Mutations in a minibinder against the protein Q56419

The target was the protein with UniProt accession Q56419, or possibly one domain of it.

Target sequence: MEGRTLEEVQEEVFKRHGVLVPKKELEDLAKALEEAGLLLTEKVEARLKEEEEKLKRERPMRLAGLSYPEGEREARAFLEAFRASYPGEGEEARVLLMPHLEPSRVPEVYGAALAALEKTPPPERIYLVGVAHRPLKEKAAALPVPFQTPFGPALPDLPALQALDALLPFELFNTPLAFREEHSLELPLFFLKGRFPEARVLPLLVARRSPELGEALKVVLRDFPGLLVLAVDLSHVGPRFGDTPLTRTLAEEARRRDLGFLERLAEGEPEAALAFLGANPTRIDGVEVVASLLPLLRERKGKVLAHRLDLEAPTLSAVGAGTLVL

Starting binder sequence: SPIEEAKRLIEEAIRLAQEGREEEALEKLKEAIKILIENGASPEEVAEIAFRAAMELVRRGAPPELILRLVKEVARAAEEAGASPETVLKIAIEAYDRIREEVG

Here is the predicted structure of the unmutated complex.
């Protein structure tokens, strides 16, 4: 009822249909609808609280059987197939930028990440920094629990996570539900855990630029050395992302922007990479991650191993993905 | 004066920490830090105070988690007193570094 009183509804029904519905019947109906709405709200809230409590103990696989195989043997064959899709050699990474786009859409880009991991000594821990696709209570968050994978649980590095939390001006462990369906951690983690089964993980999400996170991570990485992984996609263009339909010209521009961004990162110039994007407006999934982690990216030179702008013909849209080692 | 009150609170916090009364020590320390920030204390001065309190707790066998909580709560007290985000971060890092250097 669009802000109308029950008497106004009664009069409207009578004017339109010639039926006078007693006021008590309208009152009973309104009360029943209100009670049903309250019960539904309570049920949803109880379910969300239950899910949140589960996430304080572990993060289950959500994409097994959808984006990657559930069984360990099949998962290892999957990794080998992805590695084979990239014919090149990797290079050792202290920082790895890799995508979180659906793996089957950019197989050689993930294959390039695997090639880099082949050249990388097994780290004691992995700082896995993804993009929050659900709101966070703060600029960034972590979930200090095991993340399930087909290769066994990826265990959290609790001492490093606790040190990181202590250095931040906000609570790091702040939004467990945001991790429930977060593919920007789950998809890269599958590849990382498959290659480094003994590494502990710091599963981190960025929602908004946090210079504090980068400064704190610089301290924590000094004391708890490991592999830093930026799990980010690149350009997002076309109607699926609120833009005009993709054209050949716009696709070429998106590729140039992606590569220009990656190349400036590879020169150790993350501020220049961000400025380049500001002068060439596009949606890039990982800009908040890069902007947060500047102290960790400055003066690190490296190499772009792969890039693809993945075209979505049905939606006239595209998403860029790349692999960069620093 | 406010500075003299802060000094008394710090001395009380240190005594409470020496006695293993951890939550009470923390509350007195946070009170002192708010006064100091309101009166222009540097991040280094605040970090030194946090370090002194932390060392008394370490000497009594406090677990690392409690020491890290002390660092975070000191920085939070500075924030509540109006310190800039840059100052708050500098306090936390400086206190952490001093503690880590001493205990490994």
């Amino acid at each position: 009822m669009e802000g109308r009183t029950l008497e106004e509804v009664q009069e409207e029904v009578f004017k339109r249909h010639g039926v006078l519905v007693p006021k008590k019947e309208l009152e009973d109906l309104a009360k029943a609808l209100e009670e049903a709405g309250l019960l539904l709200t309570e049920k949803v809230e109880a379910r969300l609280k239950e899910e949140e409590e589960k996430l304080k103990r572990e993060r289950p696989m959500r994409l097994a059987g959808l984006s990657y195989p559930e069984g360990e043997r099949e998962a290892r064959a999957f990794l080998e197939a992805f590695r084979a899709s990239y014919p090149g050699e990797g290079e050792e990474a202290r920082v790895l930028l890799m995508p979180h786009l659906e793996p089957s859409r950019v197989p050689e880009v993930y294959g390039a990440a695997l090639a880099a991991l082949e050249k990388t000594p097994p780290p004691e821990r992995i700082y896995l920094v993804g993009v929050a696709h659900r709101p966070l209570k703060e600029k960034a968050a972590a979930l200090p629990v095991p993340f399930q994978t087909p290769f066994g649980p990826a265990l959290p590095d609790l001492p490093a996570l606790q040190a990181l939390d202590a250095l931040l001006p906000f609570e790091l462990f702040n939004t467990p539900l945001a991790f429930r369906e977060e593919h920007s951690l789950e998809l890269p983690l599958f590849f990382l855990k498959g290659r480094f089964p003994e590494a502990r993980v710091l599963p981190l999400l960025v929602a908004r630029r946090s210079p504090e996170l980068g400064e704190a991570l610089k301290v924590v990485l000094r004391d708890f050395p490991g592999l830093l992984v930026l799990a980010v996609d690149l350009s997002h263009v076309g109607p699926r992302f609120g833009d005009t339909p993709l054209t050949r010209t716009l696709a070429e521009e998106a590729r140039r922007r992606d590569l220009g961004f990656l190349e400036r990162l590879a020169e150790g110039e993350p501020e220049a990479a961000l400025a380049f994007l500001g002068a060439n407006p596009t949606r890039i999934d990982g800009v908040e991650v890069v902007a947060s982690l500047l102290p960790l990216l400055r003066e690190r030179k490296g190499k772009v191993l792969a890039h693809r702008l993945d075209l979505e013909a049905p939606t006239l849209s595209a998403v860029g993905a790349g692999t960069l080692v620093l | 004066s406010p500075i003299e009150e802060a000094k008394r609170l710090i001395e009380e916090a240190i005594r409470l920490a020496q006695e293993g009364r951890e939550e009470e020590a923390l509350e007195k320390l946070k009170e002192a830090i708010k006064i100091l920030i309101e009166n222009g204390a540097s991040p280094e001065e605040v970090a030194e105070i946090a370090f002194r309190a932390a060392m008394e707790l370490v000497r009594r066998g406090a677990p690392p988690e409690l020491i890290l909580r002390l660092v975070k709560e000191v920085a939070r007290a500075a924030e509540e007193a109006g310190a800039s985000p840059e100052t708050v971060l500098k306090i936390a890092i400086e206190a952490y570094d001093r503690i880590r250097e001493e205990v490994g």

All structures and outcomes described here were computed, and none was measured.

1. In the prediction, V71A/L89Q appeared to compromise binding. On binder helix 4, Val71 had grazed the target's Ala166, and the shorter alanine made no lasting contact. On helix 5, Leu89 had rested against the target's Glu215, whereas glutamine lay against Glu212 and hydrogen-bonded to the backbone of Leu167 and Glu212. Meanwhile the binder's Leu68 and Lys72 both drew away from target Ala166, and Lys72 also left Glu171. Looser packing along helix 4 may have outweighed the new hydrogen bonds, although the step did not separate the two mutations. The starting design remained the incumbent.

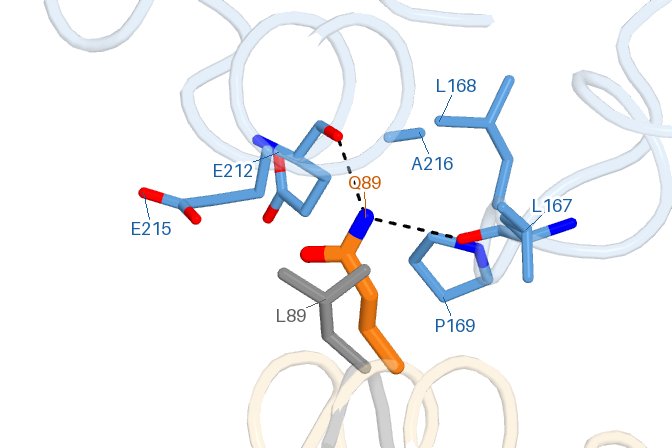
The L89Q site, with the old side chain in gray, the new one in orange, and target residues including Leu167, Glu212 and Glu215 in blue. Throughout, dashed lines are the polar contacts of just the one model drawn; the description keeps to bonds found in a majority of the models.

2. When L89R was introduced, predicted binding held steady. Arginine lay against the target's Glu215 as leucine had, while the binder's Ala92 lost its contact with target Leu167. No salt bridge to the glutamate appeared, which suggested that the long arginine side chain merely stood in for leucine as a packing surface. The mutation was not kept.

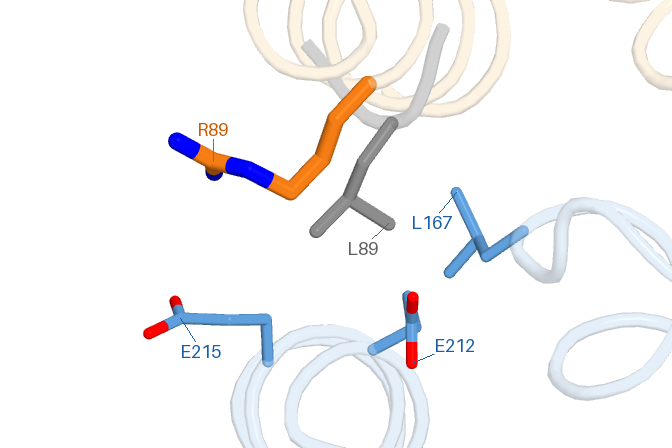
The L89R site with target residues Leu167, Glu212 and Glu215.

3. The L68Y/E79R/L89I variant was expected to bind far less avidly than the incumbent. Leu68 on binder helix 4 had nestled among the target's Gln162, Ala163 and Ala166, while binder Glu79 had brushed Pro169 and Leu89 had met Glu215. The variant could not be placed reliably on the target, so its contacts could not be read. Tyrosine may have been too bulky to sit so close to the target helix, but any of the mutations could have contributed. All were discarded.

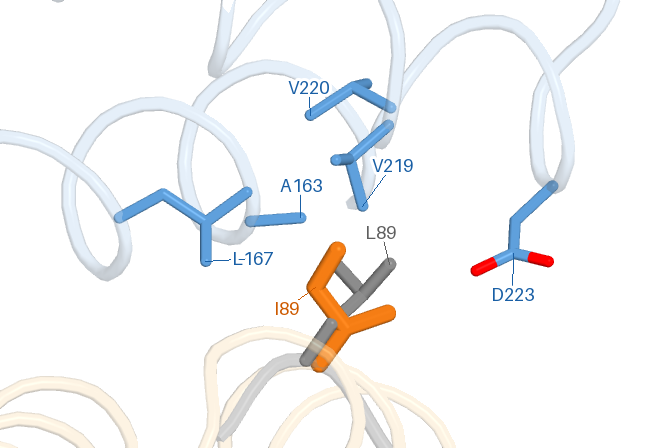
The L89I site, with the old binder superimposed on the new pose and target residues including Leu167, Val219 and Asp223.

4. For L57F/V71I/P85R/L89Q, the predicted outcome was a large gain of affinity. Pro85 on binder helix 5 had only skimmed the target's Glu212, whereas arginine formed a salt bridge with Glu138 and leaned on Pro169, both in target loops. Gln89 again hydrogen-bonded to the target backbone at Leu167 and Glu212, as a leucine side chain cannot, and it packed against Pro169 and Glu212. Ile71 kept valine's light touch on target Ala166, and position 57, on binder helix 3, made no lasting contact before or after. Elsewhere the binder's Ile93 gained packing against target Leu167 and its Tyr96 against Asp223, while Tyr96 left Ala163 and Lys72 left Glu171. No single mutation could be credited from this step, and all four were carried into the new incumbent.

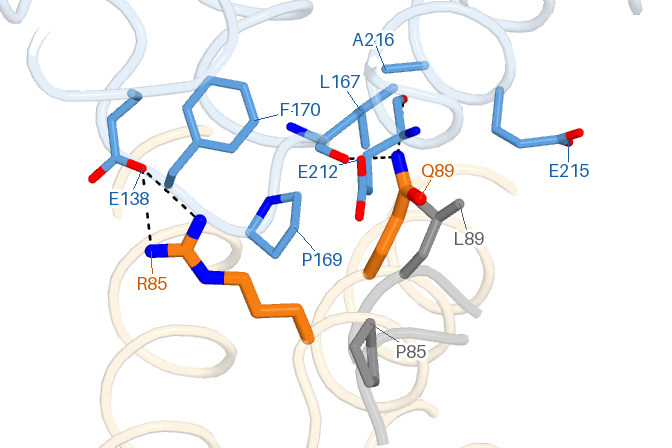
The L89Q and P85R sites with target residues including Glu138, Leu167, Pro169 and Glu212.

5. Placed in the incumbent, V46I/E80A/D97E seemed inconsequential for computed binding. Binder positions 46 and 80, on helices 3 and 4, did not engage the target in either form. On helix 5, Glu97 preserved the salt bridge that aspartate had made with the target's Arg222, carrying the same charge on a longer arm. The binder's Arg100 came to lie against that arginine, bringing like charges together, and its Ile93 lost contact with target Glu215 and Val219. The incumbent was retained.

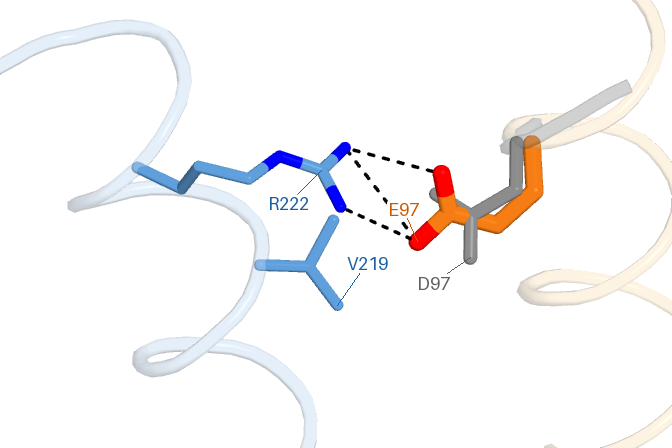
The D97E site with target residues Val219 and Arg222.

6. Compared with the incumbent, I71V/R85P produced about equivalent predicted binding. These mutations undid half of step 4. Valine grazed target Ala166 as isoleucine had, and proline kept a contact with target Pro169 but gave up the salt bridge to Glu138. The binder also lost the bridge from its Arg76 to Glu171, along with the packing of Gln89 on Pro169 and of Ile93 on Glu215. Those salt bridges therefore seemed dispensable, perhaps because water competes well for charged groups. By inference, the earlier gain lay mainly in L57F, L89Q or their combination. The incumbent kept Ile71 and Arg85.

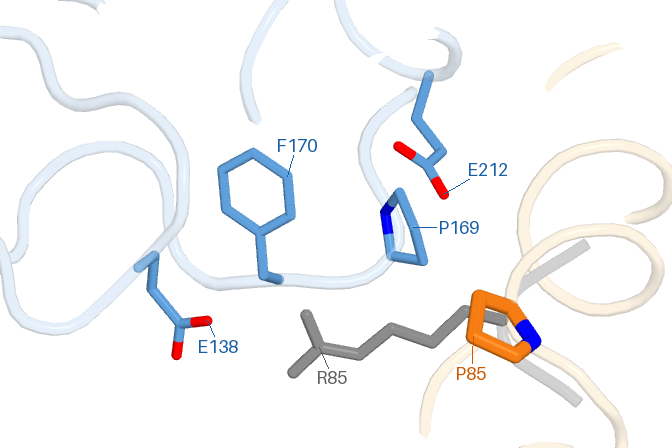
The R85P site with target residues Glu138, Pro169, Phe170 and Glu212.

7. According to the calculation, K72E/I93L compromised binding severely. Lys72 on binder helix 4 had formed a salt bridge with the target's Asp165 and hydrogen bonds to the backbone of Asp165, Leu168 and Phe170, where a target helix gave way to a loop. Binder Ile93 had lain against Leu167, Glu215 and Val219. No trustworthy arrangement of the mutant complex emerged. Glutamate cannot donate hydrogen bonds to backbone carbonyls and would repel Asp165, so the charge reversal was the likelier cause, although it was not tested alone. Neither mutation was kept.

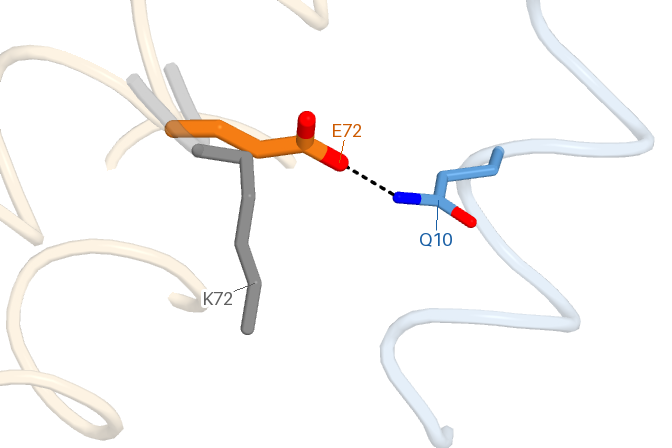
The K72E site, with the old binder superimposed on the new pose and target residue Gln10.

8. Introducing E22L/D97E gave slightly tighter predicted binding. Position 22, on binder helix 2, had no lasting contact with the target as either glutamate or leucine. As in step 5, Glu97 maintained the salt bridge to target Arg222, the binder's Arg100 approached that same arginine, and its Ile93 parted from Val219. These contacts did not explain the gain. Since D97E had earlier been part of a neutral set, an indirect effect of Leu22 was possible but unproven. Both mutations entered the incumbent.

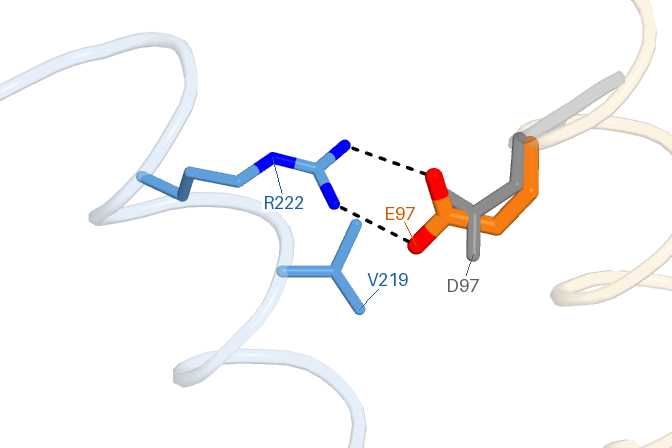
The D97E site beside the target's Val219 and Arg222.

9. The A25L/A75G/K90R variant was predicted to bind about as well as the incumbent. The mutated positions lay on binder helices 2, 4 and 5, respectively, and none held on to the target before or after. The only change at the interface was that the binder's Arg100 no longer packed against target Asp223. Even glycine, which generally weakens a helix, seemed to be tolerated in this company. The mutations were not carried forward.

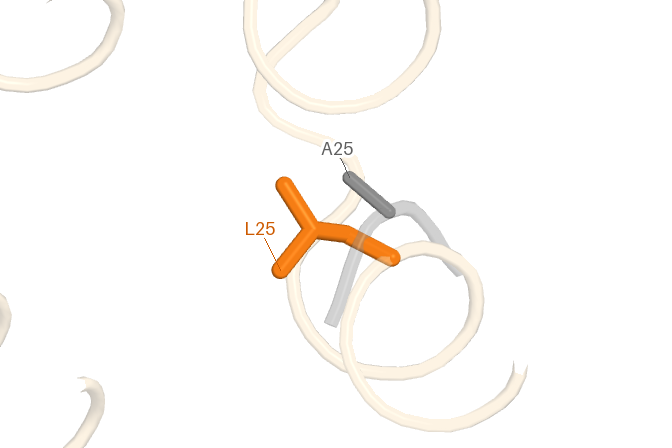
The A25L site, with no target residue near enough to be shown.

10. For A25L alone, the predicted outcome was essentially no change in affinity. Leucine on binder helix 2 remained out of the target's reach, as alanine had been, so its extra hydrophobic surface had no partner there. The binder's Arg85 picked up a contact with target Phe170, without evident benefit. The incumbent stood.

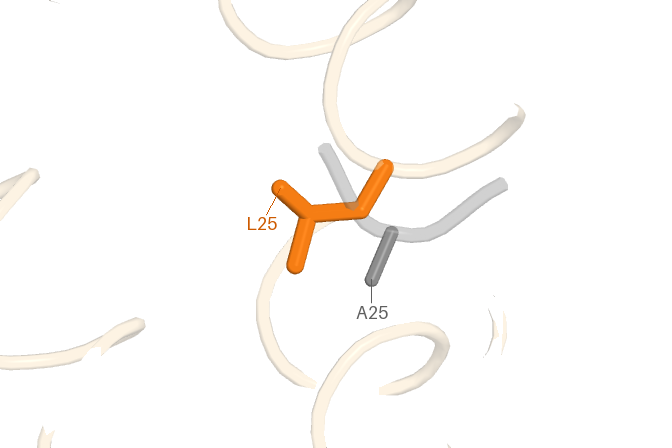
The A25L site, with no target residue in range.

11. In the setting of the incumbent, I49M/A53L seemed slightly favorable to modelled binding. Both positions lay on binder helix 3, and neither the old nor the new side chains made lasting contact with the target. The interface shifted along helix 4 instead: Ile71 settled against target Ala166, while Leu68 lost its packing on that residue and binder Glu65 lost its packing on Gln162. Repacking within the binder may have adjusted how helix 4 met the target, though the share of each mutation was unknown. The pair was adopted into the incumbent.

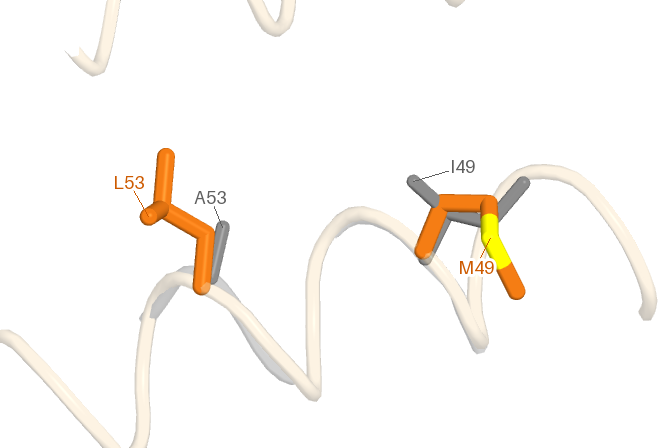
The I49M and A53L sites, with no target residue close enough to appear.

12. Relative to the incumbent, I71Y produced far looser predicted binding. Isoleucine had packed against the target's Ala166, but tyrosine found no stable contact. The binder's Leu68 moved off target Gln162 and Ala163 and onto Ala166, its Glu65 lost a backbone hydrogen bond to Gln162, and its Lys72 regained contact with Glu171. The aromatic ring probably did not fit a space that accepted valine or isoleucine, and so disturbed the seating of helix 4. Ile71 was retained.

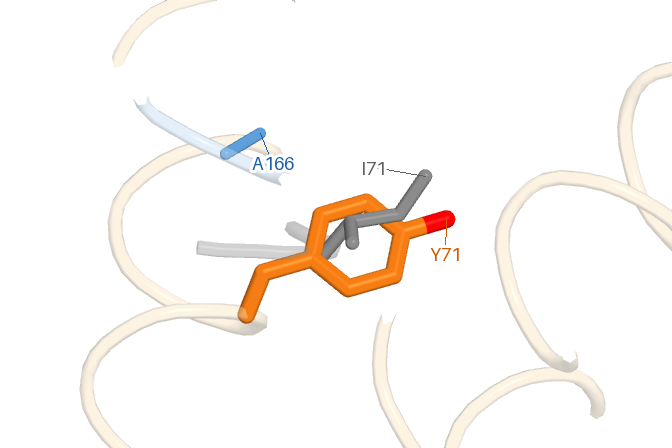
The I71Y site with target residue Ala166.

13. As computed, A25L/A75G/K90R appeared neutral when tried again, now alongside the binder's Met49 and Leu53. None of the mutated positions engaged the target in either form, and this time no contacts changed elsewhere. The agreement with step 9 suggested that these positions had little bearing on recognition. The incumbent was unchanged.

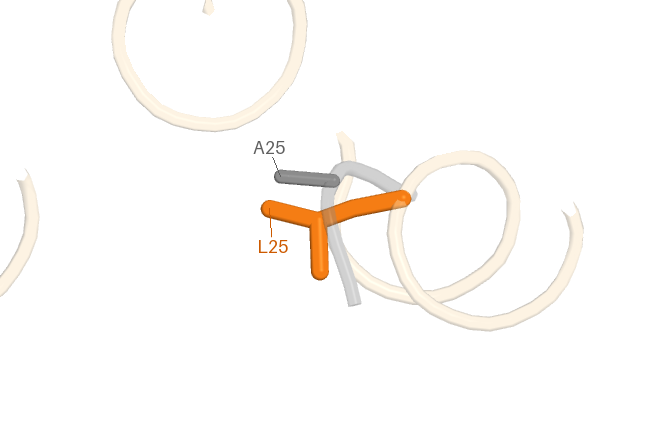
The A25L site, with no target residue nearby to draw.

14. With A92W introduced, predicted binding became far looser. Ala92 on binder helix 5 had set its methyl group against the target's Leu167, and the tryptophan variant yielded no dependable binding geometry. An alanine in direct contact often marks a place where two chains approach closely, so the large indole ring most likely kept the surfaces apart. The mutation was discarded.

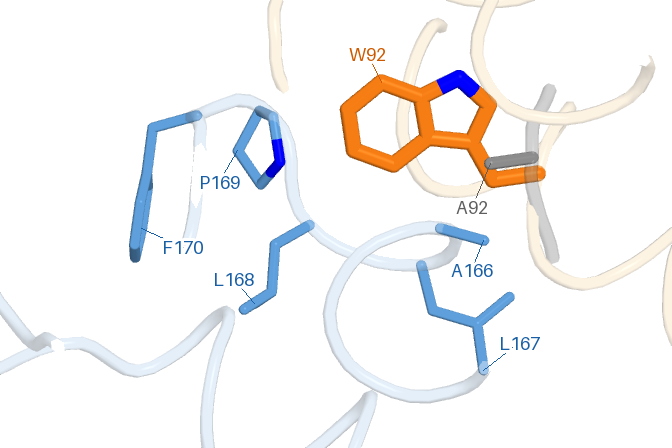
The A92W site with the target's Ala166, Leu167, Leu168, Pro169 and Phe170.

The best design overall was the incumbent from step 11. It carried E22L/I49M/A53L/L57F/V71I/P85R/L89Q/D97E, had a confidently modelled interface, and was predicted to bind far better than the starting design.

Final binder sequence: SPIEEAKRLIEEAIRLAQEGRLEEALEKLKEAIKILIENGASPEEVAEMAFRLAMEFVRRGAPPELILRLIKEVARAAEEAGASRETVQKIAIEAYERIREEVG

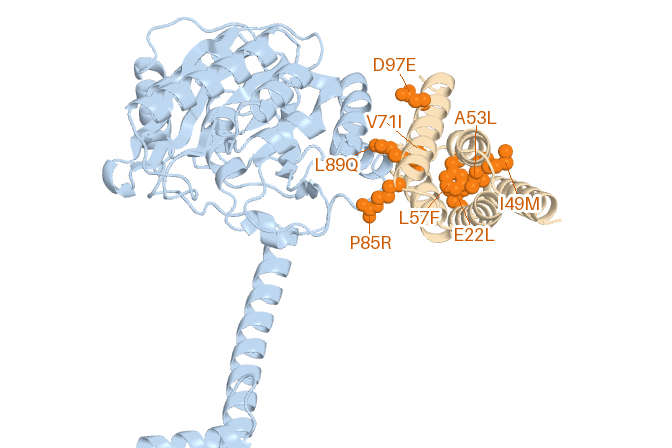
The whole final complex, with the target in pale blue, the binder in pale orange, and the side chains that differ from the start as orange spheres.

Against this target, the predictions favored an interface carried by binder helices 4 and 5. On helix 4, they favored lysine at 72 to meet target Asp165 and the adjoining loop backbone, with medium-sized aliphatic side chains at 68 and 71 against Gln162, Ala163 and Ala166. On helix 5, the preferred design set a small Ala92, together with Ile93 and Tyr96, against target Leu167, and used Gln89 to hydrogen-bond to the target backbone. That glutamine was part of a gain only when Phe57 was also present. An acidic binder residue at 97 paired with target Arg222, and binder Tyr96 and Arg100 engaged Asp223, whereas the salt bridges from binder Arg76 and Arg85 seemed optional. The predictions argued most clearly against large aromatic side chains at 71 and 92 and, on the weaker evidence of combined mutations, against a negative charge at 72, tyrosine at 68 and alanine at 71.